Client: One helical lysine on my target, the flagellar secretion chaperone FliS from a Gammaproteobacteria bacterium, meets three consecutive residues of my antibody Fv in the model.

The target is: MTNVALKAVNQYQSADNSSIAYADPHELILRLMNGAMERIAQARGAIERNETAQKGEFIGKAISIIGGLEGCLDHSQQGELSGNLSDLYQYMIIALTEANMSDDIARLNEISDLLLTIKSAWEQIPDSAKETGA

The starting Fv is: VH: DVQLQESGPGLVKPSQSLSLTCSVTGYTISDDDDSNWIRQFPGNKLEWMGYIIFDWYIGYNPSLKNRVSITRDTSKNQFFLKLNSVTAEDTARYYCTRDDWLTEYWGQGTLVTVSA VL: DIVMTQSQKFMSTSVGDRVSITCKASQNVKMGLAWYQQKPGQSPKLLIYSASIRATGVPDRFTGSGSGTDFTLTINNMKSEDLADYFCQQYKNVPFTFGAGTKLELK

Folding the sequences together gives this model.
Amino acid sequence: MTNVALKAVNQYQSADNSSIAYADPHELILRLMNGAMERIAQARGAIERNETAQKGEFIGKAISIIGGLEGCLDHSQQGELSGNLSDLYQYMIIALTEANMSDDIARLNEISDLLLTIKSAWEQIPDSAKETGA
Amino acid sequence: DVQLQESGPGLVKPSQSLSLTCSVTGYTISDDDDSNWIRQFPGNKLEWMGYIIFDWYIGYNPSLKNRVSITRDTSKNQFFLKLNSVTAEDTARYYCTRDDWLTEYWGQGTLVTVSA
Amino acid sequence: DIVMTQSQKFMSTSVGDRVSITCKASQNVKMGLAWYQQKPGQSPKLLIYSASIRATGVPDRFTGSGSGTDFTLTINNMKSEDLADYFCQQYKNVPFTFGAGTKLELK
């Protein structure tokens, strides 16, 4: 599969924006975090209904979205912070893989809560930048 | 059983507009799925034309010089290609594709000939 | 635009062979590289994405390797159904661009 989130965000961050008709990479990232959390919720439901194929599908999609979010990180600008976030996304991918093998709903809940924490911090970045003039 | 099907006129005159529809069956379009148009020229050269995500995150191939627009209608499970001011060099087989984060789906392609 | 070069337009092979198809990018595309298979009369089919990850349902005999600018698709134990055109595509930067293709033929 091509990584649509990586394609979209990387193009916006390049010097050549003429190929992007409409873009808001901050909003795109928020929507992808929601998309990952939605797939985790669907996987929990599939576990409860004993629907193993659907559970695997939803967890696979969540892993792909989180991989896309990690691929959007700009390590050159945020060094240690981007590295820590990259490690956290990699942890989530591993944890989702393990939860898929063991049908671990509690682990899925922990990953979803972690995504929500990251999302909450991401939502506040534009307000901080506006206030500081950065 | 997911299927994509391209539809539209097979013959278009130079300087007119080419309009194609991609209809998706067996799958409900999610907001974060990507939708693409790709064309294949005589001689097998492939060219990516553009994508759309979320009705509003859109990218186009600069080689198309603003002649292209891609839109979607999630309520109809469809997305669309419009290419303006066509020439014989736009003669190609046009494919629609979707990626649902797990699987990439392709239509069978529709041949569009641009001829006087 | 990033130019994707497949230097071999044709490759002659036999059933059971190990076949390597190469693709070179004009700029660093990191892992944003896909391989497609196209048989006559069919649409392209995704084989490999992120340079080395097999798409669902793709047999283990297909492997992708490389990063940055130099990429290889390897077919181990080539089968008659593997005779097709093979295209690389970079999707690191818009416009996403394809190689010209490599056609596998029987000797």
């Amino acid at each position: 599969m091509t990584n649509v989130a990586l394609k979209a965000v990387n193009q916006y961050q390049s010097a050549d924006n003429s190929s992007i008709a409409y873009a808001d990479p901050h909003e795109l990232i928020l929507r992808l975090m929601n998309g990952a959390m939605e797939r985790i919720a669907q996987a929990r439901g599939a576990i409860e209904r004993n629907e193993t194929a659907q559970k695997g599908e939803f967890i696979g999609k969540a892993i792909s979205i989180i991989g896309g979010l990690e691929g959007c990180l700009d390590h050159s600008q945020q060094g240690e912070l981007s590295g820590n976030l990259s490690d956290l996304y990699q942890y989530m991918i591993i944890a989702l893989t393990e939860a898929n093998m063991s049908d671990d709903i509690a682990r899925l809940n922990e990953i979803s809560d972690l995504l929500l924490t990251i999302k909450s911090a991401w939502e506040q970045i534009p307000d901080s930048a506006k206030e500081t003039g950065a | 059983d997911v299927q994509l099907q391209e539809s539209g006129p097979g013959l278009v005159k130079p300087s007119q507009s080419l309009s194609l529809t991609c209809s998706v069956t067996g799958y409900t379009i999610s907001d974060d799925d990507d939708s693409n148009w790709i064309r294949q020229f005589p001689g097998n050269k492939l060219e990516w034309m553009g994508y759309i995500i979320f009705d509003w995150y859109i990218g186009y191939n600069p080689s198309l010089k603003n002649r292209v627009s891609i839109t979607r209608d999630t309520s109809k499970n469809q997305f669309f290609l419009k290419l303006n001011s066509v020439t014989a060099e736009d003669t190609a087989r046009y494919y629609c594709t979707r990626d649902d984060w797990l699987t990439e789906y392709w239509g069978q392609g529709t041949l569009v000939t641009v001829s006087a | 635009d990033i130019v994707m070069t497949q230097s071999q337009k044709f490759m002659s092979t036999s059933v059971g062979d190990r076949v390597s198809i190469t693709c070179k990018a004009s700029q660093n595309v990191k892992m944003g590289l896909a391989w497609y298979q196209q048989k006559p009369g069919q649409s392209p089919k995704l084989l490999i994405y992120s340079a080395s990850i097999r798409a669902t349902g793709v047999p283990d005999r297909f492997t992708g390797s490389g990063s940055g600018t130099d990429f290889t698709l390897t077919i181990n134990n080539m089968k008659s159904e593997d005779l097709a055109d093979y295209f690389c595509q970079q999707y690191k930067n818009v416009p996403f661009t394809f190689g010209a293709g490599t056609k596998l033929e029987l000797k």

What holds that lysine?

Consultant: Numbering sequentially along each chain, it is target K61. In CDR-H3, VH D100 forms a salt bridge with it, while VH W101 and L102 lie against it. The structures and binding outcomes here are computational estimates, and none has been measured.

Client: What does VL N93L do in CDR-L3?

Consultant: Predicted binding is essentially unchanged. The asparagine has no stable target contact, and leucine only grazes target N10 and Q11, probably burying too little surface to matter. The starting design stays.

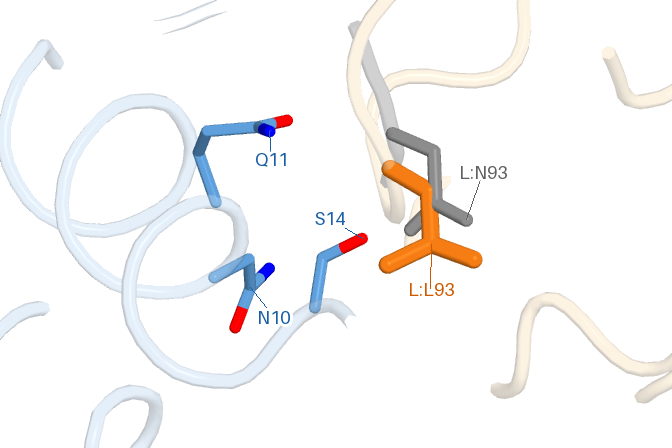
VL N93L near target N10, Q11 and S14, with the old side chain gray, the new one orange and target residues blue. Throughout, dashed lines are the polar contacts of just the one model drawn; some don't hold up in repeat predictions, and the text doesn't count them.

Client: And VH S30T, in CDR-H1?

Consultant: It is predicted to weaken binding greatly. Both side chains merely brush target R39. Elsewhere, target A5 trades VH W101 for VH I53, and VH L102 gains target G60. These small changes don't explain the loss.

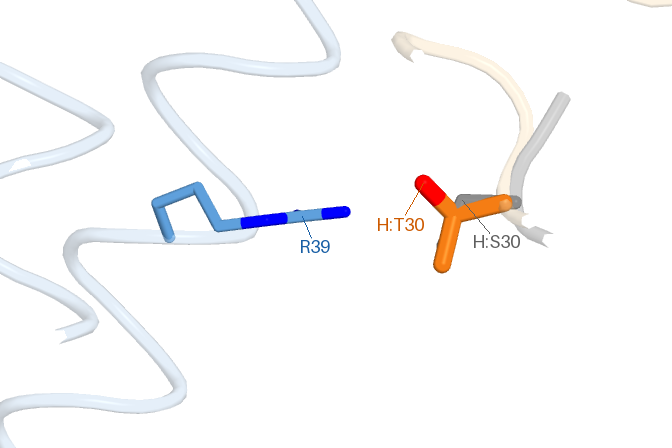
VH S30T beside target R39.

Client: What about VH S30F with VL Y91F and V94A?

Consultant: Together they are predicted to strengthen binding, giving the best design so far. VH F30 rests against target E38, R39 and Q42, a surface serine hardly reaches. VL F91 keeps target K7 but loses N3. VL A94 gives up valine's packing against target Q11 and S19, and its backbone hydrogen-bonds to Q11. No single replacement can take the credit, and all three carry forward.

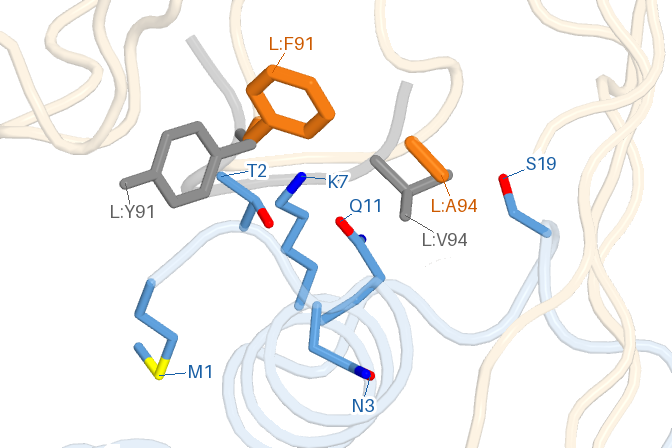
VL Y91F and V94A with target N3, K7, Q11 and S19.

Client: From there, how does VH Y57V fare?

Consultant: Binding is predicted to weaken. This CDR-H2 tyrosine sits against target A23 and L28, whereas valine only skims A8, Y22 and L28. It is probably too short to fill the ring's space.

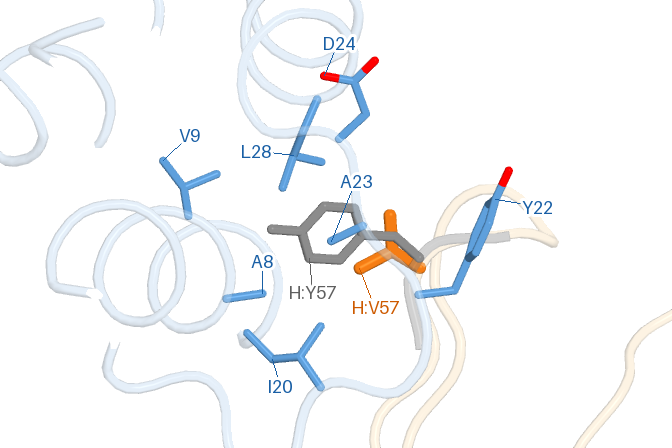
VH Y57V among target A8, Y22, A23 and L28.

Client: Suppose the design takes VH D33N, VH D100F and VL S50V.

Consultant: That is predicted to weaken binding sharply, and no reliable bound arrangement emerges. Beforehand, VH D33 and D100 form salt bridges with target R39 and K61 respectively, while VL S50 grazes target M1. Removing two acids facing basic residues is a plausible cause, though their effects aren't separated.

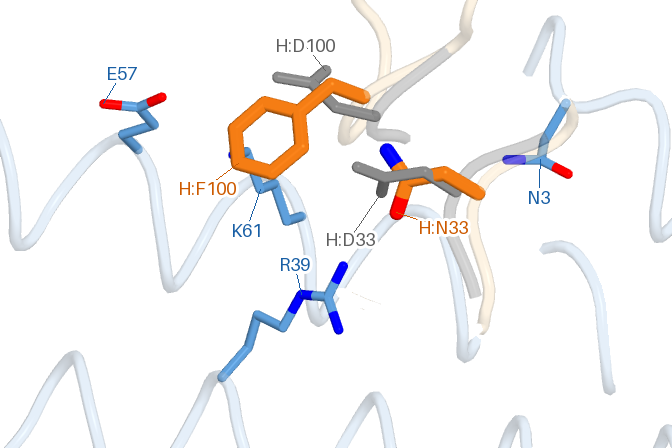
VH D100F and D33N, overlaid on the earlier pose, near target R39, E57 and K61.

Client: What happens with VH N36F?

Consultant: Much weaker binding is predicted. Asparagine scarcely reaches target V4, while phenylalanine presses against V4 and K7, but the Fv shifts. VH D100 loses target K61, and VH W101 loses target L32. K61 instead pairs with VH D33 and lies near the like-charged VH R98. The added bulk seems to displace better contacts than it makes.

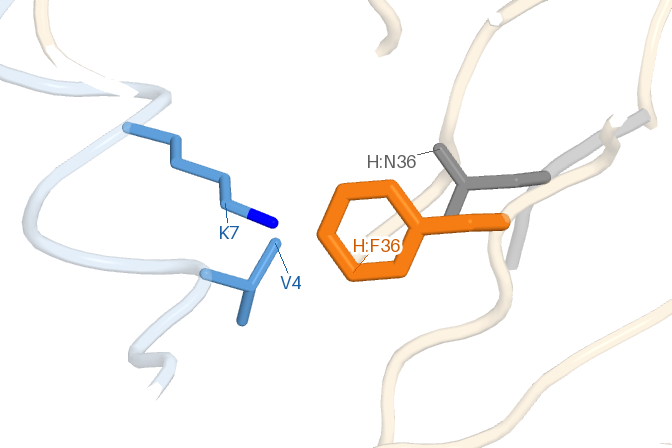
VH N36F with target V4 and K7.

Client: And VH I58D and G59Q, together with VL P95I?

Consultant: This design is predicted to weaken binding substantially. VH I58 lies against target A21 and makes backbone-to-backbone hydrogen bonds with A21 and Y22, while VH G59 and VL P95 lightly touch target S19. None of the new residues keeps a stable contact, and VH W56 gaining target A23 apparently can't compensate.

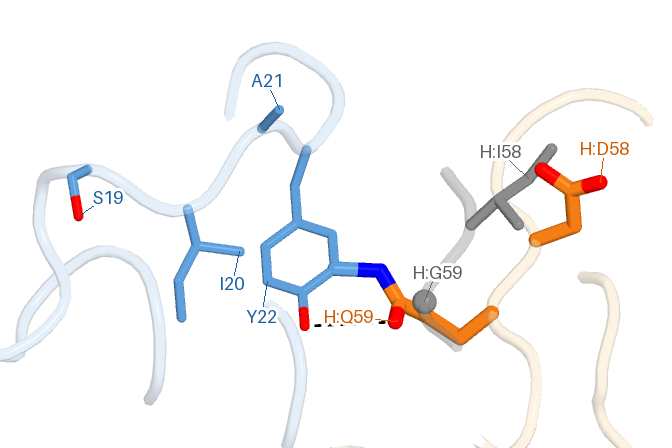
VH I58D and G59Q beside target S19, I20, A21 and Y22.

Client: How about VH Y57N, VH L102V and VL N93F?

Consultant: Predicted binding weakens severely, with no dependable pose to inspect. The original VH Y57 covers target A23 and L28, VH L102 meets target E57 and K61, and VL N93 just reaches target Q11. Shortening both VH side chains may cost that packing.

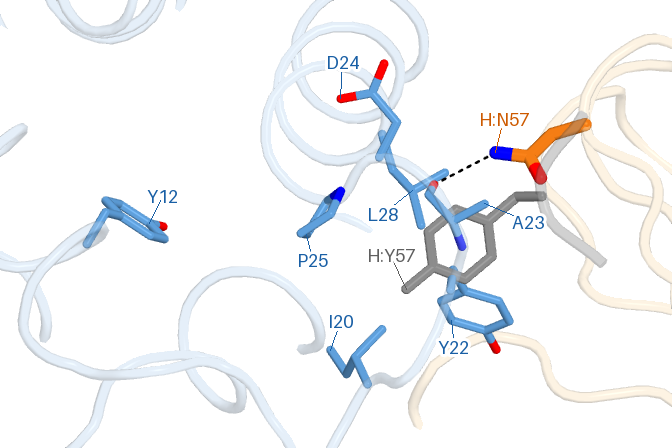
VH Y57N near target Y22, A23, D24 and L28.

Client: What follows from VH Y51L, D100Q and W101T?

Consultant: They are predicted to weaken binding greatly, and the Fv can't be placed with confidence. In the best design so far, VH W101 spans target N3, L6, L32, K61, S64 and I65, a surface threonine could hardly cover. Glutamine lacks the charge that pairs with target K61, and leucine replaces a ring resting on target V4 and A8. Any of these could contribute.

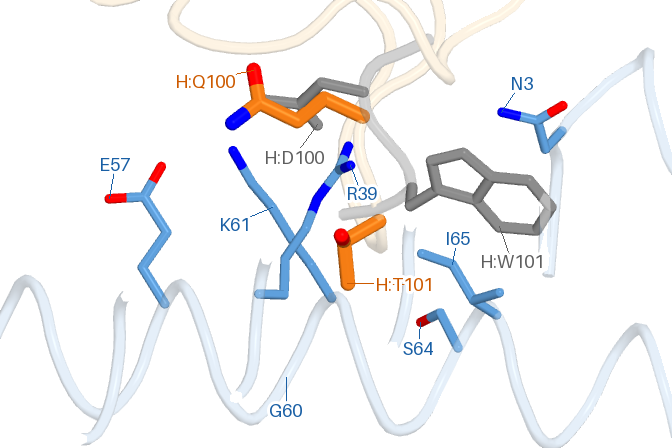
VH W101T and D100Q, overlaid on the earlier pose, with target K61, S64 and I65.

Client: And VH Y57R, D99S and L102V?

Consultant: Again the prediction is far weaker binding, with an uncertain pose. VH D99 only brushes target T2 and N3, so the likelier costs are the tyrosine's packing against target A23 and L28, nonpolar partners ill suited to arginine's charge, and the leucine's against target E57 and K61. That remains an inference.

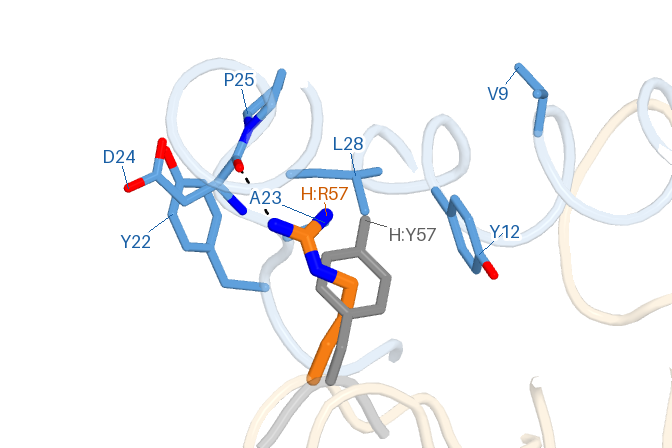
VH Y57R near target Y22, A23, D24 and L28.

Client: What of VH I53F and D99S with VL A94Y?

Consultant: Binding is expected to weaken markedly. Before the replacements, VH I53 contacts target A5, VH D99 grazes target T2 and N3, and the VL A94 backbone bonds to target Q11. Two new rings might crowd the interface, but without a trustworthy pose the cause stays open.

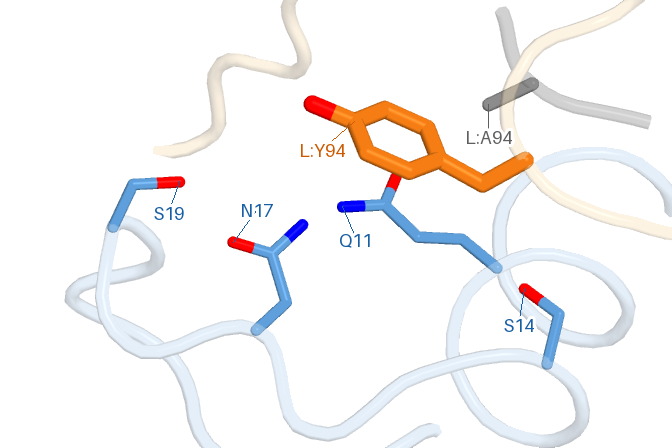
VL A94Y with target Q11, S14, N17 and S19.

Client: What does VH G59D do alone?

Consultant: It is predicted to strengthen binding, and it joins the best design so far. Glycine skims target S19, I20 and A21, while aspartate lightly touches N10 and Q11. Nearby, VH Y57 gains hydrogen bonds to the backbone of target D24 and L28, so the benefit may be indirect, through how CDR-H2 settles.

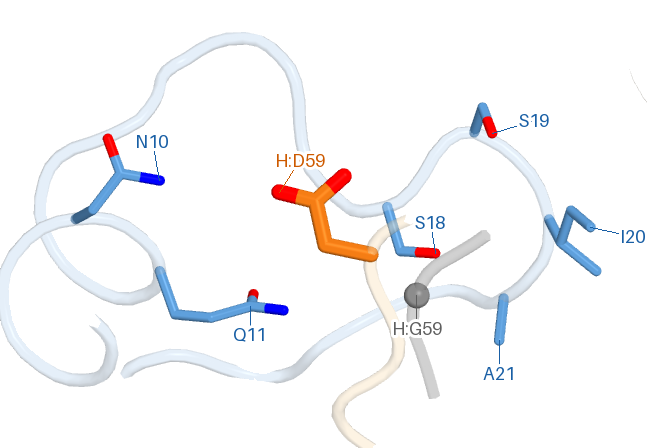
VH G59D with target N10, Q11, S19, I20 and A21.

Client: And VL K92Y on that background?

Consultant: A large weakening is predicted, with no convincing bound structure. The lysine only just reaches target N10, so its contacts don't account for this.

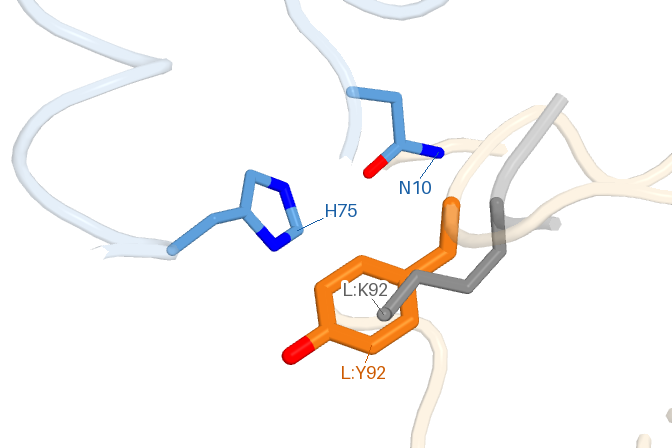
VL K92Y near target N10 and H75.

Client: What if VL F91Y restores the original tyrosine?

Consultant: That is predicted to weaken binding. Phenylalanine nestles against target N3, L6 and K7, while tyrosine meets T2 and K7 in a shifted pose. Target K7 loses its salt bridge to VH D34 and its hydrogen bonds with VH N36 and Y51. New contacts, including a salt bridge from VH D33 to target R39, apparently fall short. The extra hydroxyl may fit poorly here.

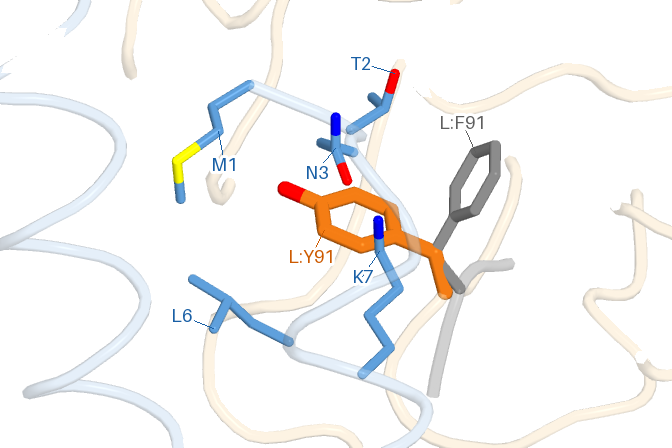
VL F91Y among target T2, N3, L6 and K7.

Client: Which design comes out best overall?

Consultant: The one carrying VH S30F and G59D with VL Y91F and V94A. It is predicted to bind more strongly than the start, and its modelled interface is moderately confident.

Its sequence is: VH: DVQLQESGPGLVKPSQSLSLTCSVTGYTIFDDDDSNWIRQFPGNKLEWMGYIIFDWYIDYNPSLKNRVSITRDTSKNQFFLKLNSVTAEDTARYYCTRDDWLTEYWGQGTLVTVSA VL: DIVMTQSQKFMSTSVGDRVSITCKASQNVKMGLAWYQQKPGQSPKLLIYSASIRATGVPDRFTGSGSGTDFTLTINNMKSEDLADYFCQQFKNAPFTFGAGTKLELK

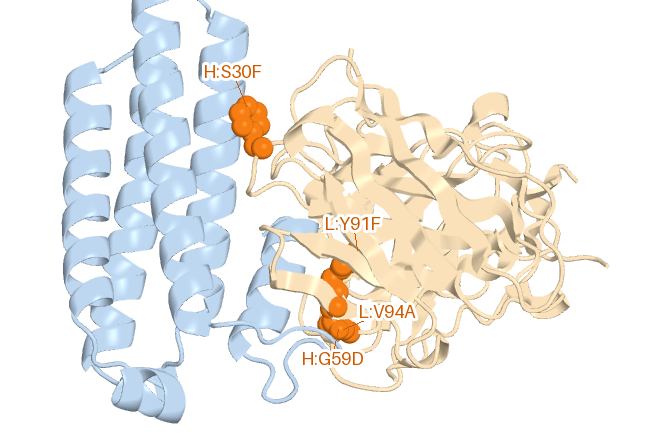
The whole complex, with the target pale blue, the Fv pale orange and side chains differing from the start as orange spheres.

Client: So what does this target want from a binder?

Consultant: The predictions favor acids facing its basic residues: VH D32 at target R39, VH D34 at target K7 and VH D100 at target K61. They also favor large side chains against its helices: VH W101 on target L32 and I65, VH F54 and Y57 around target L28, and VH L102 beside target E57 and K61. Near target K7, they prefer small, polar asparagine at VH 36 and phenylalanine over tyrosine at VL 91. Aspartate is preferred to glycine at VH 59, while VH F30 and VL A94 have support only as part of a group.

They disfavor threonine at VH 30, a ring at VH 36, valine at VH 57, tyrosine at VL 92, and combinations that strip CDR-H3 of its charge or bulk.